# Designing a minibinder against a pyridoxamine 5'-phosphate oxidase family protein

The target was a pyridoxamine 5'-phosphate oxidase family protein from Actinomycetota, possibly a single domain of it.

Target sequence: MTDTGAMAERVLGAITYMVLATADADGTPWATPVWFAREGDDFYWVSRPGAQHSRNIAERPDVSLVVFDSTVAVGSASSFYARARAGLVPDGELAGGVAVFAAECDRQGIGAWTVDDVTGDAELRLYRASITAAWVLAEDGGPDRRLDVPWPAT

Starting binder, 91 residues: GKALARRIIRRFKAMLVPGPYAEEEDIKAFREAAQELAESRDPDVLEAFKEFVNSISPEQVEAFLELLERYAGEGGREKVREMALRIARAR

Predicted starting complex, target first:
């Protein structure tokens, strides 16, 4: 039996950027790679609220995302796809979200992060996308198709 | 002061996390932070920079040096580069 959860974890554990797909109020699409940290069904990143994807999310929180390795040989593709609801992390959840983000930053050696880095007069804010449905690319050599992943992973 | 130190380090960290996609506002803030650090004698600023350099991997120190080369002003670039290298070699 195919373990789609294990397939998802392999891709998500190997790739540090996701492509976040958003749309403006008119429905015009926008795709942005963001460096992310994750825990369970939550994917975190930092951005300026004035960035196009941040403004899009403020208007339309339903987004999608893809995580994949673009450097692999043909036929060796691994991809994680998800639908999600995105937004600013609320103040009451900020300490928990920053802990997840900071742990990944520390693991990757890209600096220490605290709540102070994303509050008050800070230029960046912490964002979260919470997965509502997820898929992985089938790896059985057949036609390309997305296999359901039982998400969120518990 | 600690407020100045915090602002400078935030601006450095912002350039490392967003990766290759820097907006003009981020680049300007980075350049200003590098110049402020280069001119500072404030112990809070100097200690915060030491902590920042010690908190990132050797690979990320190299990335930071490349960001300085690419985006910092001439005066800020050289001094901050020397400071970062001294801290990294001491660890």
């Amino acid at each position: 039996m195919t373990d789609t959860g294990a397939m998802a974890e392999r891709v998500l554990g190997a790739i540090t950027y996701m492509v976040l797909a958003t749309a403006d109020a008119d429905g015009t699409p926008w795709a942005t790679p963001v460096w992310f940290a994750r825990e369970g069904d939550d994917f975190y990143w930092v951005s300026r609220p004035g960035a196009q994807h941040s403004r899009n999310i403020a208007e339309r929180p339903d987004v999608s995302l893809v995580v994949f390795d673009s450097t692999v040989a043909v036929g060796s593709a691994s991809s994680f796809y998800a639908r999600a609801r995105a937004g600013l992390v609320p103040d009451g959840e900020l300490a928990g979200g920053v802990a997840v983000f900071a742990a990944e930053c520390d693991r990757q050696g890209i600096g220490a992060w605290t709540v102070d880095d994303v509050t008050g007069d800070a230029e960046l804010r912490l964002y979260r996308a919470s997965i509502t449905a997820a898929w992985v690319l089938a790896e059985d050599g057949g036609p390309d198709r997305r296999l359901d992943v039982p998400w969120p992973a518990t | 002061g600690k407020a100045l130190a915090r602002r400078i380090i935030r601006r450095f960290k912002a350039m490392l996390v967003p990766g290759p996609y820097a907006e003009e506002e981020d680049i300007k803030a980075f350049r200003e932070a590098a110049q402020e650090l280069a001119e500072s004698r404030d112990p809070d600023v100097l200690e915060a920079f030491k902590e920042f350099v010690n908190s990132i991997s050797p690979e990320q120190v190299e990335a930071f040096l490349e960001l300085l080369e690419r985006y910092a002003g001439e005066g800020g670039r050289e001094k901050v580069r020397e400071m970062a290298l001294r801290i990294a070699r001491a660890r």

The target's site combined hydrophobic side chains (W35, I110, W113, L124), loop backbone (G109 to A112) and charges (R48, D117, E123). All structures and outcomes here were computational estimates, and none was measured. Each variant was made from, and compared with, the current lead, the best design up to that point. Mutated positions always belong to the binder.

## 1. Y21L

Loop residue Y21 rested against target P33. By the model's reckoning, Y21L bound about as well as the starting design, which remained the lead. Leucine made no steady contact, while binder P20 picked up target T32. The ring therefore seemed dispensable here.

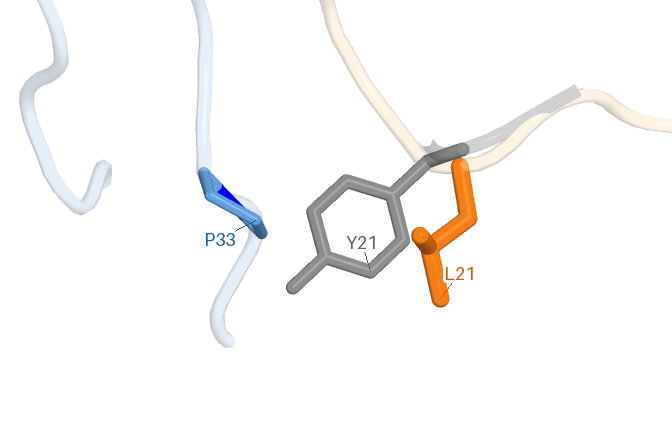
Y21L beside target P33, with the old side chain gray, the new one orange and target residues blue. Here and below, any dashes link polar atoms that lie close in one sampled model; some don't hold up in repeat predictions, and the text doesn't count them.

## 2. Q60M

Q60, in helix 4, lay against target I110. With Q60M, the predicted complex strengthened, and the variant became the lead. Methionine touched the same residue, and its nonpolar chain probably suited isoleucine better than an amide had.

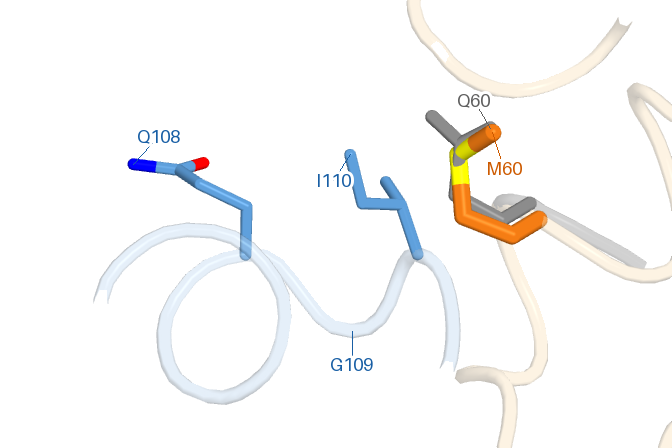
Q60M with target Q108, G109 and I110.

## 3. K13Y, V17T, P18L and I56A

In helix 1, K13 hydrogen-bonded to target A112's backbone, touched W113 and formed a salt bridge with D117. V17 met target W35, V46, F101 and W113, and P18 met target Y17 and W35. Loop residue I56 touched target I110.

Together, the mutations were predicted to be highly detrimental and were dropped. Y13 lay along target residues 110 to 113 without lysine's polar bonds. T17 lost target V46 but hydrogen-bonded to W113, L18 shifted to L124, and A56 left I110. Lost charge pairing and poorer hydrophobic packing were plausible causes, though inseparable.

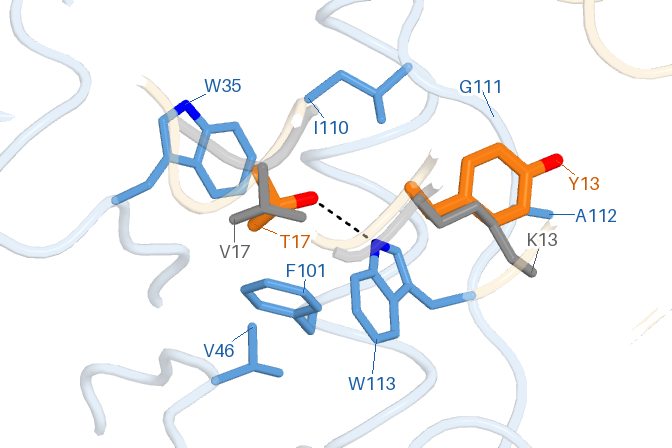
V17T and K13Y with target W35, F101, A112 and W113.

## 4. M15L, P18F, I56L and G76A

M15 (helix 1) and G76 (helix 5) had no steady target contact. P18 touched target Y17 and W35, and I56 touched I110. The set was a predicted upgrade, and all four entered the lead.

F18 settled against target V46 and L124, L56 kept I110, and L15 and A76 made no lasting contact. Binder V17 and Y21 gained contacts with target Y17. Phenylalanine may have filled a hydrophobic patch, and replacing proline and glycine may have steadied the helices, but no mutation could be credited alone.

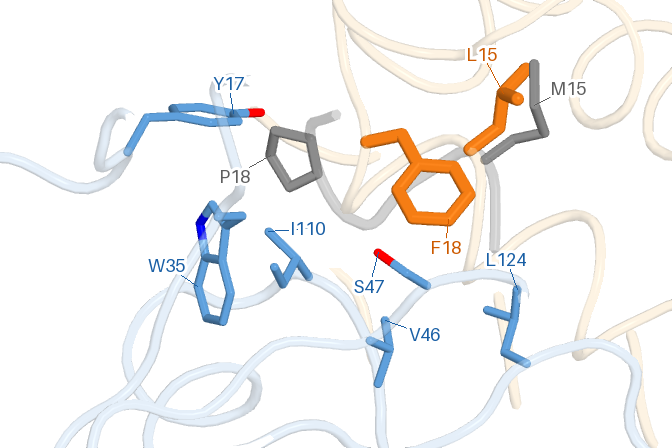
P18F and M15L with target Y17, W35, V46 and L124.

## 5. S55E

S55, in helix 3, grazed target G109, G111 and A112. S55E was probably neutral for predicted binding and was not kept. Glutamate hydrogen-bonded to target A112's backbone, but binder R10 lost its salt bridge to target D117, perhaps offsetting the gain.

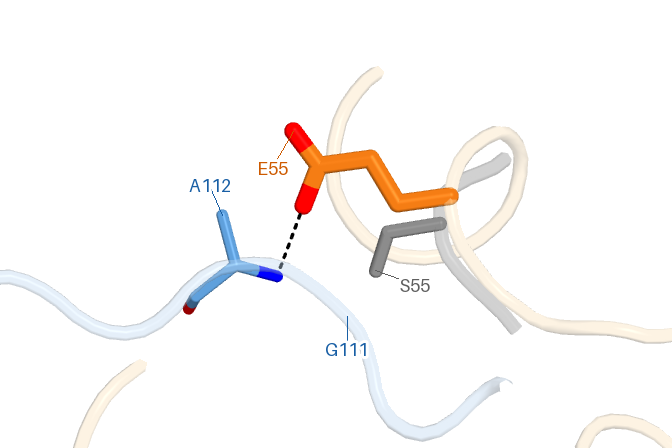
S55E with target G111 and A112.

## 6. A14L

A14, in helix 1, made only glancing contact with target W113 and L124. When A14L was modeled, the complex was severely destabilized, so the lead stood. Leucine packed on target L124, but binder R10 traded its bonds to target D116 and D117 for E123, and binder V17 lost target F101. The extra bulk probably pushed the helix out of place.

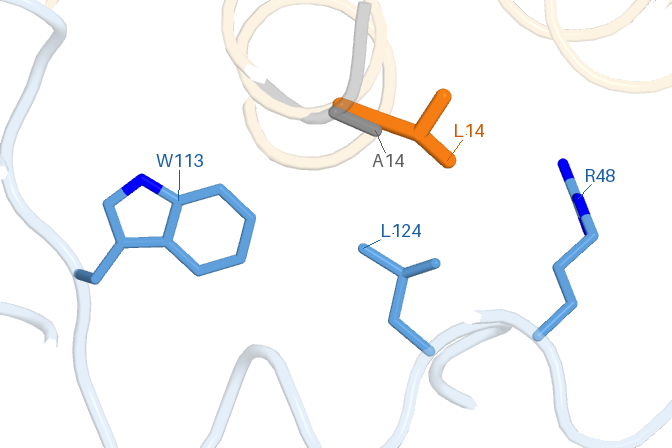
A14L with target R48, W113 and L124.

## 7. R10Q

R10, in helix 1, hydrogen-bonded to target D116's backbone, touched A122 and formed salt bridges with D117 and D121. The model rated R10Q a stronger binder, making it the lead. Glutamine kept the backbone bond and hydrogen-bonded to target D117. A shorter polar side chain may have fitted better, despite giving up both salt bridges.

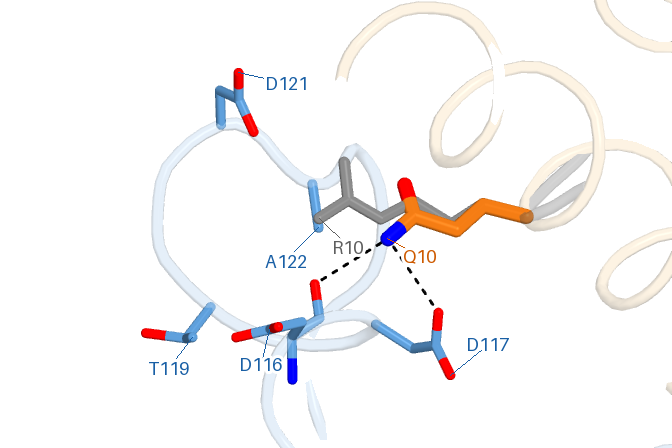
R10Q with target D116, D117, D121 and A122.

## 8. K13E, F18V, E25R and A29E

K13 paired with target D117, and F18 covered target V46 and L124. In helix 2, E25 paired with target R48, while A29 brushed R48 and E123. With these mutations, predicted binding weakened drastically, and they were discarded.

No reliable bound arrangement emerged, so new contacts could not be read. Two charge reversals presumably turned attraction into repulsion, though the other mutations may have contributed.

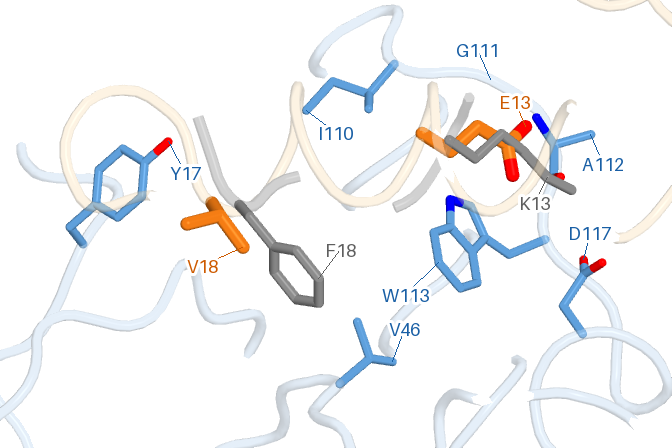
K13E and F18V with target V46, W113 and D117.

## 9. Y21R

Y21 now touched both Y17 and P33 of the target. Y21R was predicted to be detrimental and was not adopted. Arginine kept only P33. Since leucine had been tolerated without steady contacts in an earlier lead, the added charge may have mattered more than the lost packing.

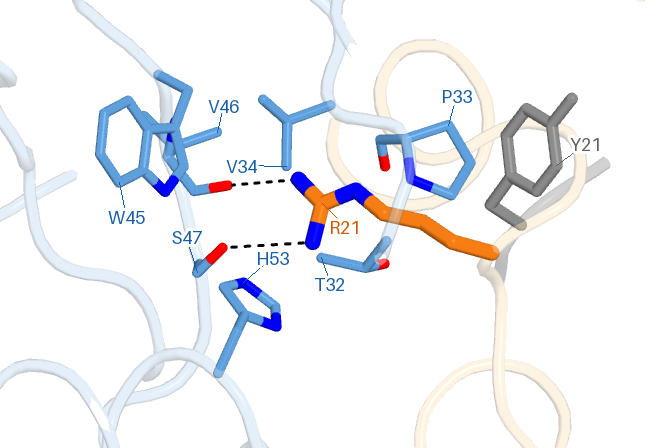
Y21R with target T32, P33 and V34.

## 10. S57N

Loop residue S57 shared a backbone-to-backbone hydrogen bond with target G109. S57N amounted to a neutral mutation in the predictions and was left out. Asparagine kept that bond, packed on target G109 and added a bond to Q108's backbone. The additions may have gained little because they replaced bonds to water.

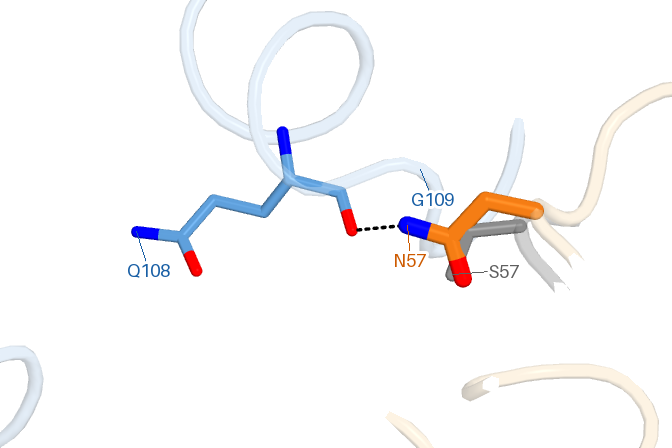
S57N with target Q108 and G109.

## 11. Y21H, L46Q, S55E and L56I

Y21 touched target Y17 and P33, S55 touched G111, and L56 touched I110. L46, in helix 3, had no steady partner. The computed verdict was little change, and the lead stayed. H21 and I56 preserved their contacts, consistent with conservative swaps. E55 only skimmed the target loop, and Q46 stayed clear.

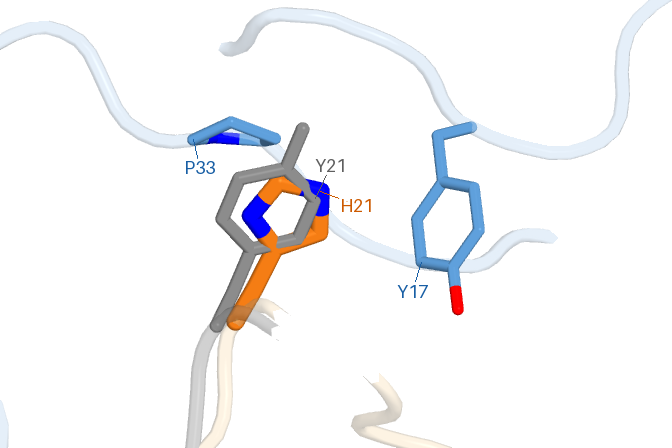
Y21H with target Y17 and P33.

## 12. Q10Y

Q10 hydrogen-bonded to target D117 and the backbone of D116. Modeling Q10Y greatly destabilized the complex, so glutamine stayed. Tyrosine bonded instead to the backbones of target D117, E123 and L124, and packed on D117 and L124. These contacts did not explain the loss, although the ring may have been too bulky.

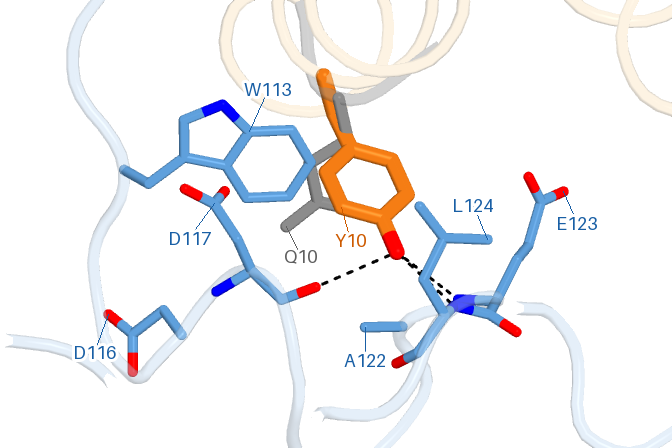
Q10Y with target D116, D117, E123 and L124.

## 13. Q10I, V17L, A29G and M60D

Q10 bonded to target D116 and D117, while V17 packed on target W35, F101 and W113. A29 brushed target R48 and E123, and M60 covered G109 and I110. By the model's reckoning, this variant bound far more weakly, and it was set aside.

I10 lost the hydrogen bonds, L17 added target I110, G29 made no steady contact, and D60 placed a charge against I110. Positions 10 and 60 were reasonable suspects, but neither was isolated.

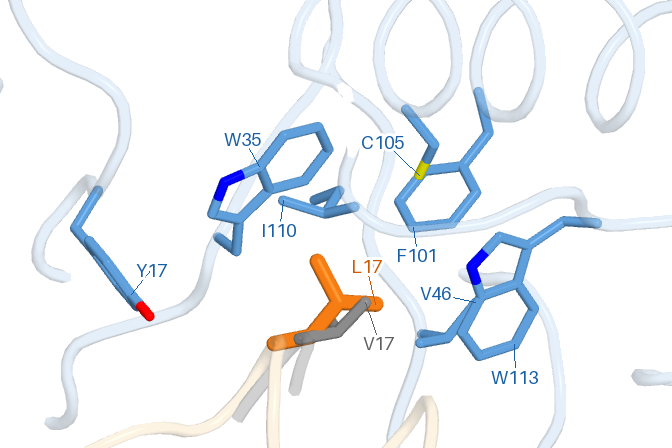
V17L with target W35, F101, I110 and W113.

## 14. A14G

A14 lightly touched target W113 and L124. With A14G, the predicted complex held much as before, and alanine was retained. Glycine made the same faint contacts. Alongside A14L, this suggested that the position mainly needed to be small.

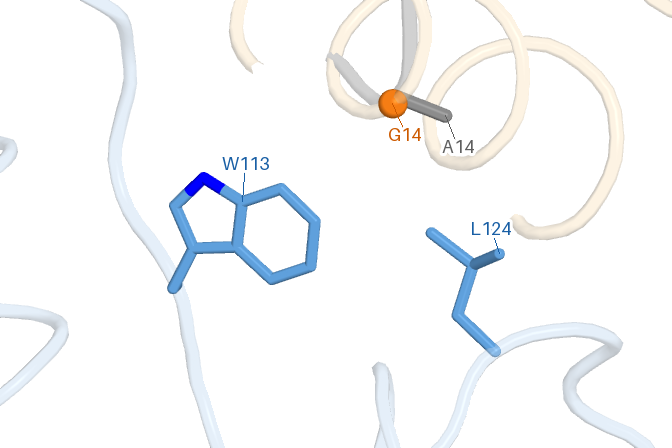
A14G with target W113 and L124.

## 15. R11H, K13I, S55Y and S57N

In helix 1, R11 paired with target E123, and K13 bonded to target D117 and A112. S55 touched target G111, and S57 bonded to G109. The combination was predicted to be very detrimental and was not kept.

Both salt bridges disappeared, Y55 lay on target G111 and A112, and N57 bonded only to Q108. Binder V17 also lost target F101 and W113. Since S57N alone had been neutral, the lost positive charges were likelier causes, though unproven.

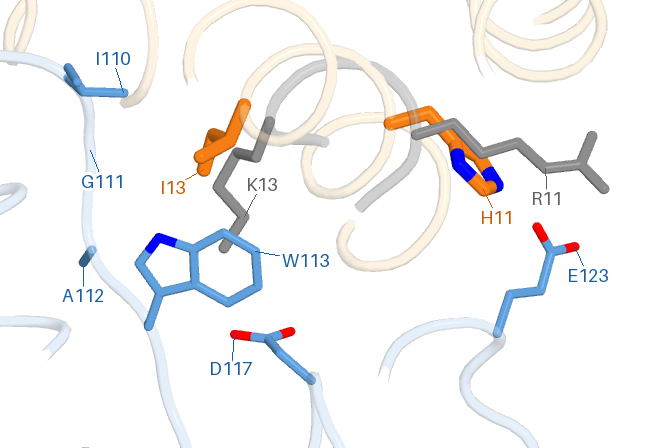
K13I and R11H with target A112, W113, D117 and E123.

## What the target wanted

The best design was variant 7, carrying R10Q, M15L, P18F, I56L, Q60M and G76A. It was predicted to bind far better than the start, with a confidently modeled interface.

Final sequence: GKALARRIIQRFKALLVFGPYAEEEDIKAFREAAQELAESRDPDVLEAFKEFVNSLSPEMVEAFLELLERYAGEGAREKVREMALRIARAR

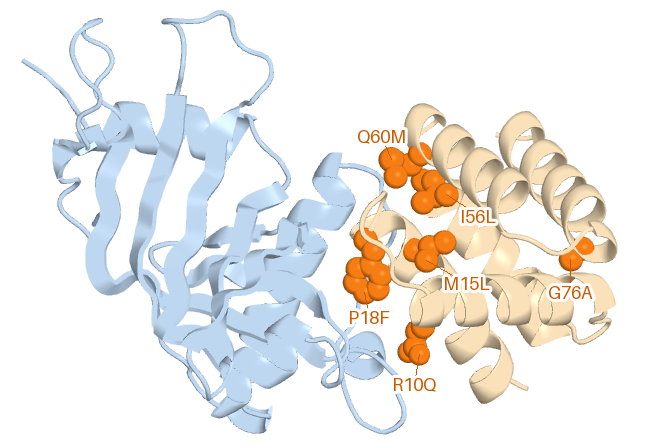
The final complex, with the target pale blue, the binder pale orange and side chains that differ from the start as orange spheres.

The predictions favored glutamine at binder position 10, hydrogen-bonding to target D116 and D117, a small residue at 14, and methionine at 60 against target I110. The best design also placed nonpolar V17, F18 and L56 on the target's hydrophobic patches. Binder R11 and K13 paired with target E123 and D117, and binder E25 and D26 with target R48. These roles were less certain, because none was tested alone.

Positions 21, 55 and 57 tolerated some change. The predictions argued against leucine at 14, tyrosine at 10 and arginine at 21, and every combination that replaced K13 fared far worse.